Target: tail assembly chaperone

Target sequence: MATDYTTPEGQVRLIIGDLDEGKRLFGDSELQGFLKLCNGSIKRAAADALDTIASSEALLSKKITTQDRSADGPAVADALRKHAEALRKRAAEEEAEANEDPFFEAFNFTPARSAEGEEAR

Starting minibinder sequence: SNNFLKKAAALLSKEEIMEIFLEVEEDVKQAAISMFLMKKEGFDEKLAKRAFKKVLRKNLEIVELFPERPRAQYIIATIEKGLKKLQ

Modelled complex:
Amino acid sequence: MATDYTTPEGQVRLIIGDLDEGKRLFGDSELQGFLKLCNGSIKRAAADALDTIASSEALLSKKITTQDRSADGPAVADALRKHAEALRKRAAEEEAEANEDPFFEAFNFTPARSAEGEEAR
Amino acid sequence: SNNFLKKAAALLSKEEIMEIFLEVEEDVKQAAISMFLMKKEGFDEKLAKRAFKKVLRKNLEIVELFPERPRAQYIIATIEKGLKKLQ
Repeated sequence: MATDYTTPEGQVRLIIGDLDEGKRLFGDSELQGFLKLCNGSIKRAAADALDTIASSEALLSKKITTQDRSADGPAVADALRKHAEALRKRAAEEEAEANEDPFFEAFNFTPARSAEGEEAR
Repeated sequence: SNNFLKKAAALLSKEEIMEIFLEVEEDVKQAAISMFLMKKEGFDEKLAKRAFKKVLRKNLEIVELFPERPRAQYIIATIEKGLKKLQ
């Protein structure tokens, strides 16, 4: 079945460039894991995925189709890490902008005060 | 069908219920940010409202499985207020 790029998982794939269905870097369950760890933030989940690629010799090799130059690996890994930080910065900016709007700020639920989290206010 | 979901919900631990609330809260928060960005970028407001309402209604159904929980009551009130304002 063709990849549905309108889902959160599909949007993470678009951002990180994991688009070749025959040579996927991540399965859907792995992307769902990143999304869960990042509380549903697509840009933060994409950033974590990029950092994972940058830190894995196997994933980095799979993303690079050629190994012609000795600097290609480290340069690509550095570019991925810089892209990840830009995504996190952009995610924070977007959240801050939404939180300035009284209507949308309401949906930024207050954290629970105890481990049980029973009292919201 | 709703009866099956209520029976399944009754089997969940307190920790599992808290995880459901966290997932609901984040799904709604991300959808709200998404709708905010769509409006800011000039996308069709009616389509953006419809998509956001869909997320709100879906999560409302989930949280209403735990109506006795104070956290659920807070989430329900917030979603219902949002749905009313999006009419």

All structures and outcomes described here are computed predictions, and none has been tested by experiment.

## Trial 1

Q: Is the binder's Phe36→His variant predicted to bind worse than the starting design?

A: No, they are comparable, and Phe36 stays. From the binder's second helix, either ring rests against target Glu97, Ala98 and Phe104. This suggests that a smaller, more polar aromatic ring can do the same job.

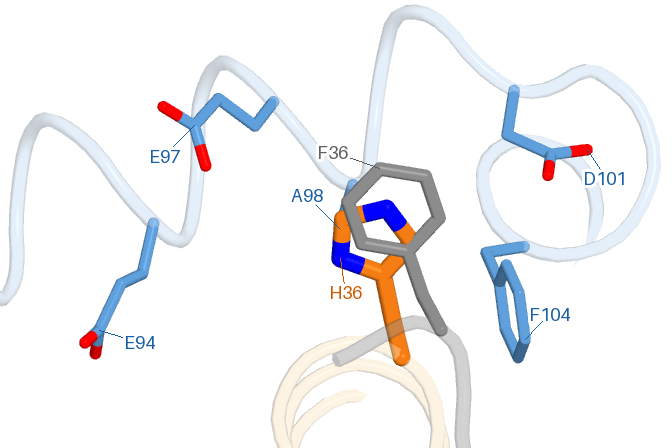
Phe36→His near target Glu97, Ala98 and Phe104, with the old side chain gray, the new one orange and target residues blue. Dashes in these pictures mark polar contacts in a single prediction; the text follows the consensus of the predictions, so the two can differ.

## Trial 2

Q: If the Phe36→Ile variant were made, would it be expected to lose grip on the target?

A: Yes, its predicted grip loosens, so the starting design stands. The variant cannot be placed reliably on the target, leaving its contacts unknown. A short, branched side chain may be a poor substitute for a flat ring against target Glu97, Ala98 and Phe104.

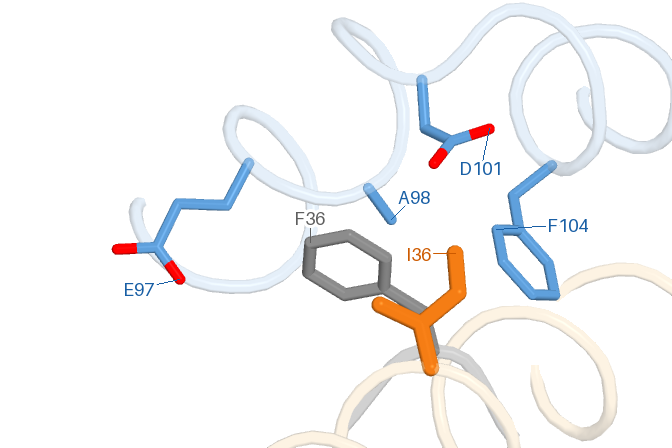
Phe36→Ile, overlaid on the earlier pose, near target Glu97, Ala98 and Phe104.

## Trial 3

Q: Is the predicted effect of Gly82→Leu on affinity positive, negative or null?

A: Negative, and Gly82 stays. This residue in the binder's fourth helix only grazes target Phe103 and Phe107, and with leucine no dependable binding arrangement emerges. Having no side chain, glycine may leave room that those rings need.

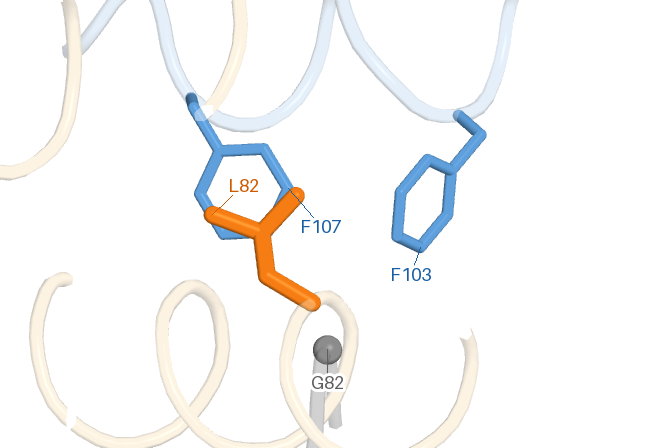
Gly82→Leu, overlaid on the earlier pose, beside target Phe103 and Phe107.

## Trial 4

Q: Is the Leu37→Ser/Lys85→Met variant predicted to bind worse than the best design so far?

A: No, it is better, and both replacements carry forward. On the binder's second helix, Leu37 lies against target Glu94, whereas Ser37 hydrogen-bonds to target Lys43 and Glu94. On the fourth helix, Met85 touches target Phe103 just as lysine does.

The binder also shifts: its Ser34 hydrogen-bonds to target Gln11, its Met38 meets that same glutamine, and its Glu41 forms a salt bridge with target Lys43. A small hydroxyl plausibly suits charged neighbors better than leucine does, but this trial alone cannot apportion the credit.

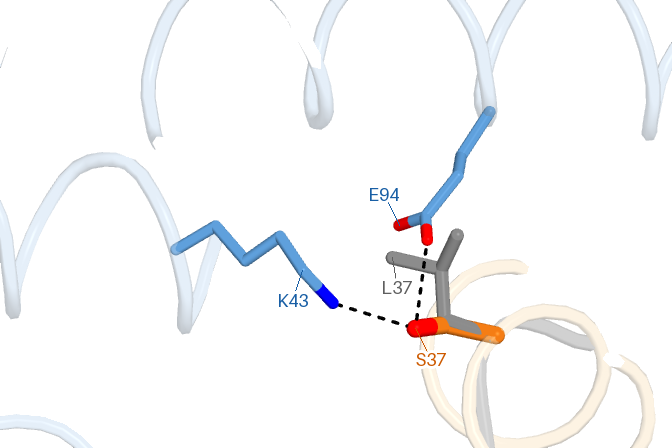
Leu37→Ser beside target Lys43 and Glu94, with the old binder overlaid on the new pose.

## Trial 5

Q: Would the Leu22→Ile/Val28→Phe variant be expected to lose grip on the target?

A: Yes, its predicted grip loosens greatly, and neither replacement is kept. Both lie in the binder's second helix, where Leu22 only brushes target Ala112 and Val28 nestles against target Phe107 and Phe109. The variant has no trustworthy modelled complex. Crowding by the new ring is a plausible cause, though the two replacements are not tested separately.

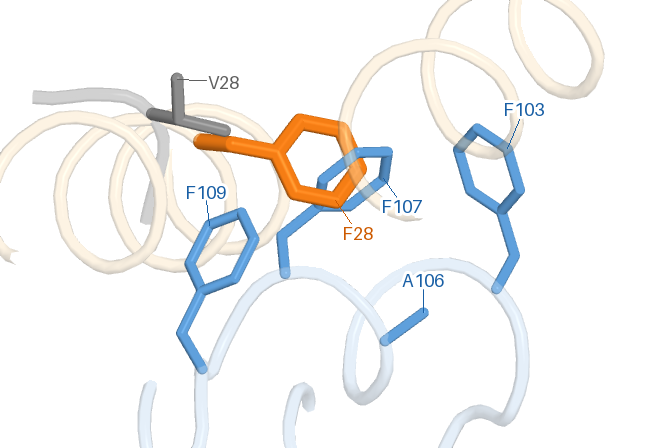
Val28→Phe, overlaid on the earlier pose, near target Phe103, Ala106, Phe107 and Phe109.

## Trial 6

Q: Is the computed effect of Met85→Lys on affinity positive, negative or null?

A: Positive, and the restored lysine carries forward. Both side chains lean on target Phe103, and binder Tyr74 picks up a contact with target Arg121, so the contacts offer little explanation. The best design so far now differs from the start only by Leu37→Ser, which isolates that replacement as a predicted gain.

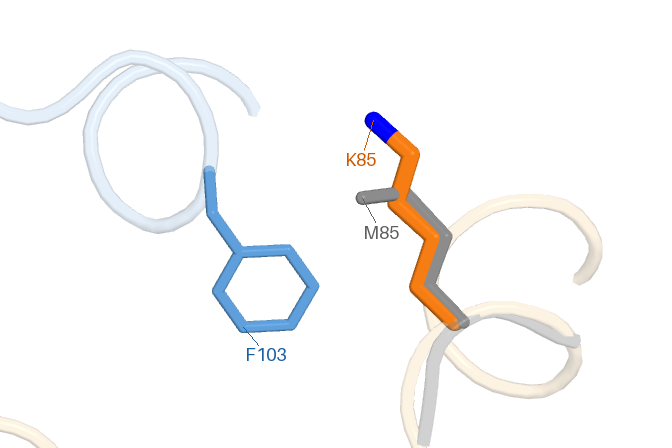
Met85→Lys beside target Phe103.

## Trial 7

Q: Is the Phe52→Tyr variant predicted to bind worse than the best design so far?

A: Yes, far worse, so Phe52 stays. From the binder's third helix, it presses against target Phe103 and Phe107, while the tyrosine variant finds no convincing placement. The added hydroxyl may lack either room or a hydrogen-bond partner among these nonpolar rings.

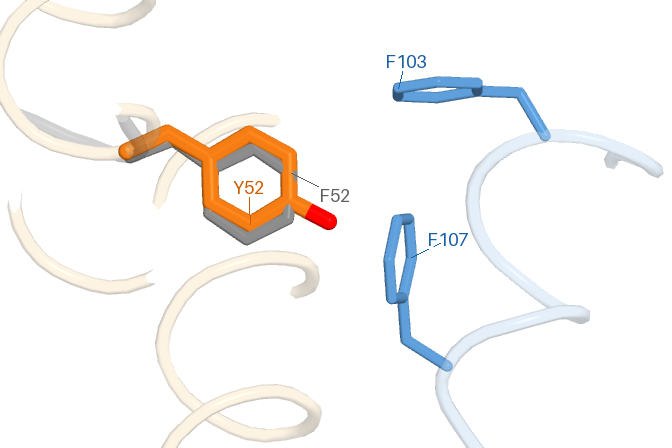
Phe52→Tyr, overlaid on the earlier pose, beside target Phe103 and Phe107.

## Trial 8

Q: If the Phe36→Tyr variant were made, would its hold on the target be expected to weaken?

A: No, its predicted hold tightens, and Tyr36 carries forward. Tyrosine keeps the ring's contacts with target Glu97, Ala98 and Phe104, reaches target Glu94 and adds a hydrogen bond to Glu97. Binder Tyr74 loses touch with target Arg121. Because this patch mixes nonpolar and acidic residues, it probably rewards a ring that can also donate a well-placed hydrogen bond.

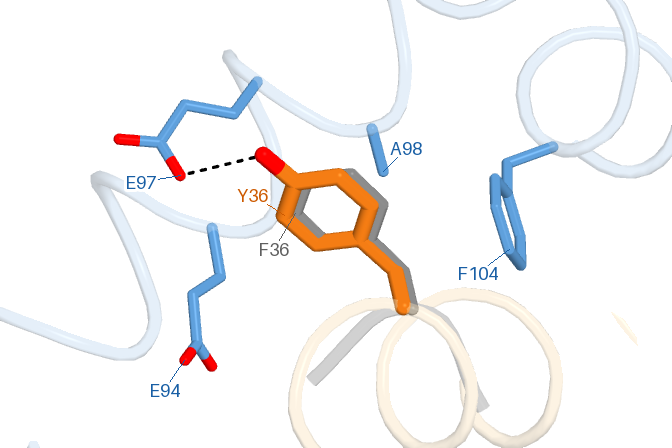
Phe36→Tyr among target Glu94, Glu97, Ala98 and Phe104.

## Trial 9

Q: Is the predicted effect of Thr78→Asp on affinity positive, negative or null?

A: Strongly negative, and Thr78 stays. This residue in the binder's fourth helix sits against target Phe107 and Phe109. The aspartate variant's position on the target is uncertain, but stripping water from a charged carboxylate to bury it beside two phenyl rings is likely to be costly.

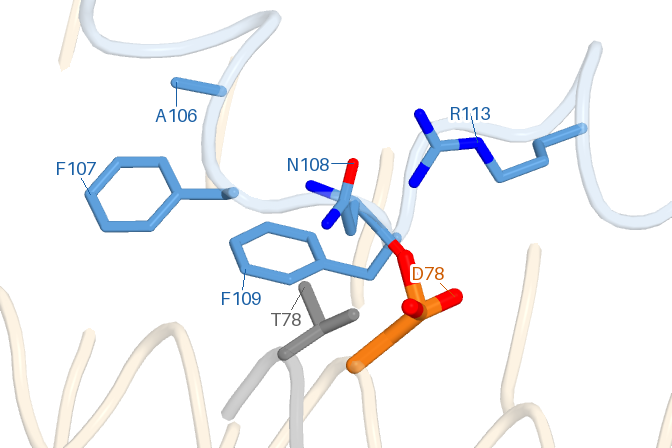
Thr78→Asp near target Phe107, Asn108, Phe109 and Arg113.

## Trial 10

Q: Is the Tyr36→Arg variant modelled as a worse binder than the best design so far?

A: Yes, worse, so Tyr36 stays. Arginine still touches target Glu97, Ala98 and Phe104 and forms salt bridges with target Glu97 and Asp101, while binder Gln30 gains a hydrogen bond to target Glu95. However, position 36 loses contact with target Glu94, and binder Ser37 loses its hydrogen bond to target Lys43. The new charge pairs apparently cannot make up for the ring and these losses.

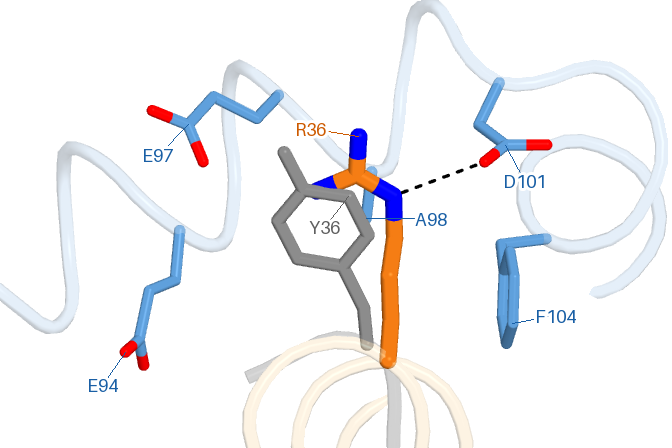
Tyr36→Arg among target Glu94, Glu97, Ala98, Asp101 and Phe104.

## Trial 11

Q: Would the Met38→Tyr variant be expected to lose grip on the target?

A: Yes, its predicted grip loosens, and Met38 stays. Either side chain reaches from the binder's second helix to target Gln11, but with tyrosine, binder Phe43 no longer meets target Leu14. The bulkier, stiffer residue may disturb neighboring packing without adding a contact of its own.

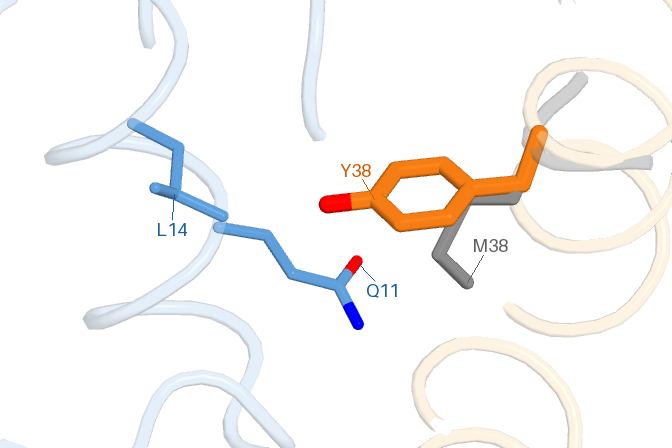
Met38→Tyr near target Gln11 and Leu14.

## Trial 12

Q: Is the computed effect of Ser34→Asn on affinity positive, negative or null?

A: Strongly positive, and Asn34 carries forward. This position in the binder's second helix trades a hydrogen bond with target Gln11 for hydrogen bonds to the backbone of target Gly40 and Ile42, and it also rests on Ile42. Binder Glu41 now lies against target Lys43 and binder Phe43 against target Tyr5, while binder Glu26 leaves target Asn39. Asparagine's amide can both donate and accept hydrogen bonds, and its reach seems to match this stretch of backbone.

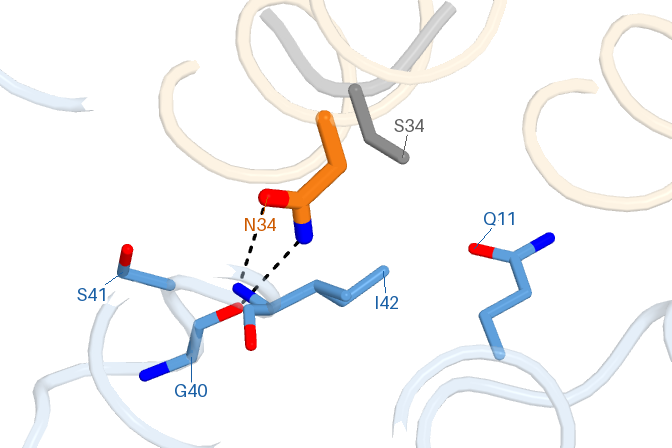
Ser34→Asn near target Gln11, Gly40, Ser41 and Ile42.

## Trial 13

Q: Is the Asn34→Gln variant predicted to bind worse than the best design so far?

A: Yes, worse, so Asn34 stays. Glutamine still touches target Ile42 but hydrogen-bonds to target Gln11 instead of the backbone. The packing just gained by binder Glu41 and Phe43 disappears. Binder Glu23 gains a salt bridge with target Lys36, and binder Glu26 and Ile33 meet target Asn39 and Glu94, respectively. One extra methylene probably carries the amide past its backbone partners.

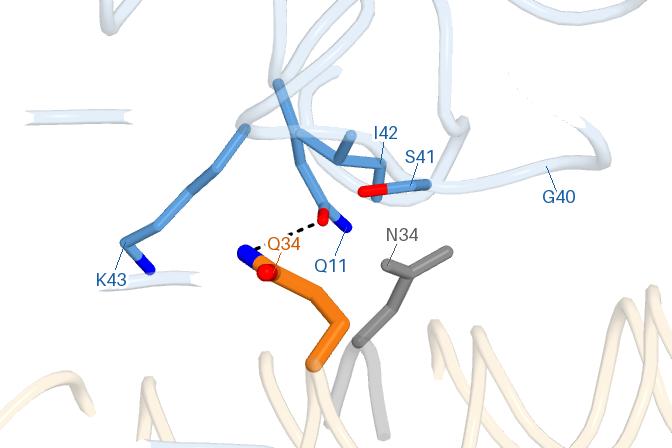
Asn34→Gln near target Gln11, Gly40, Ile42 and Lys43.

## Trial 14

Q: With binder Asn34 now in place, would the Tyr36→Arg variant be expected to lose grip?

A: Yes, its predicted grip loosens greatly, and Tyr36 stays. Arginine forms a salt bridge with target Asp101 and touches target Phe104, but gives up tyrosine's contacts with target Glu94, Glu97 and Ala98. Binder Ala32 and Met38 gain contacts with target Phe104 and Ile15, respectively. In both backgrounds, a ring seems to matter more here than a complementary charge.

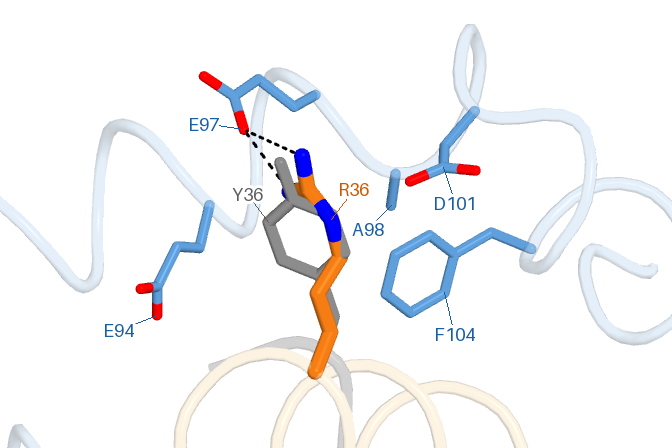
Tyr36→Arg near target Glu94, Glu97, Ala98, Asp101 and Phe104.

## Trial 15

Q: Is the predicted effect of Phe43→Met on affinity positive, negative or null?

A: Roughly null, so Phe43 stays. In this binder loop, phenylalanine touches target Tyr5 and Leu14, whereas methionine touches target Tyr5 and Gln11. Binder Met38 and Leu56 gain contacts with target Ile15 and Phe107, respectively, but binder Arg71 and Tyr74 lose their hydrogen bonds to the backbone of target Thr110. The gains and losses may cancel.

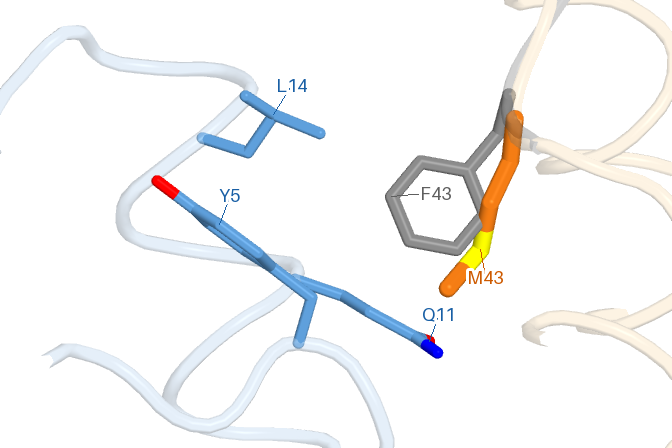
Phe43→Met near target Tyr5, Gln11 and Leu14.

## Trial 16

Q: Is the Phe52→Trp variant predicted to bind worse than the best design so far?

A: Yes, far worse, and Phe52 stays. Tryptophan keeps the contacts with target Phe103 and Phe107 and adds target Phe104, which binder Ala32 now touches too. Binder Lys40 also reaches target Glu94. However, binder Leu86 parts from target Phe103, and binder Phe43 from target Tyr5. As with tyrosine, the larger side chain may upset a close fit.

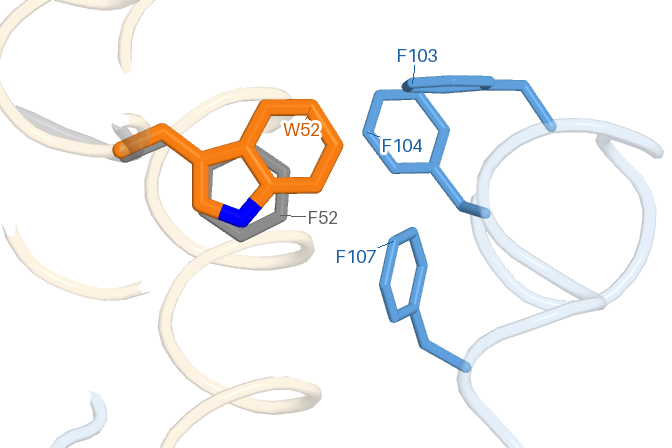
Phe52→Trp among target Phe103, Phe104 and Phe107.

## What the predictions favor

The best design overall carries Ser34→Asn/Phe36→Tyr/Leu37→Ser and is predicted to bind far better than the start.

Final sequence: SNNFLKKAAALLSKEEIMEIFLEVEEDVKQAAINMYSMKKEGFDEKLAKRAFKKVLRKNLEIVELFPERPRAQYIIATIEKGLKKLQ

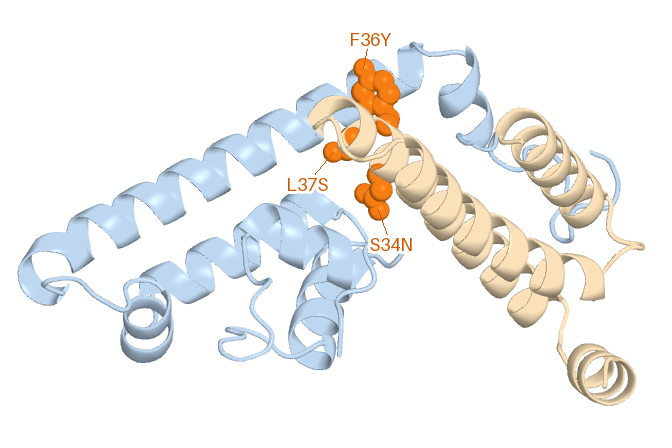
The final complex, with the target pale blue, the binder pale orange and the side chains that differ from the start as orange spheres.

The predictions favor a snug, largely nonpolar surface against target Phe103, Phe104, Phe107 and Phe109. Binder Val28, Ala32, Met35, Phe52, Tyr74, Ile75, Thr78 and Leu86 supply much of it. Among the residues tried there, the preferences are phenylalanine at 52, threonine at 78, glycine at 82 and lysine at 85.

Along the binder's second helix, they favor well-placed hydrogen bonds: asparagine at 34 for the backbone of target Gly40 and Ile42, tyrosine at 36 for target Glu97, and serine at 37 for target Lys43 and Glu94. Binder position 43 accepts phenylalanine or methionine.

They disfavor extra bulk at binder positions 38, 52 and 82, and possibly 28, as well as a negative charge at 78, a longer amide at 34 and loss of the aromatic ring at 36, even in exchange for salt bridges.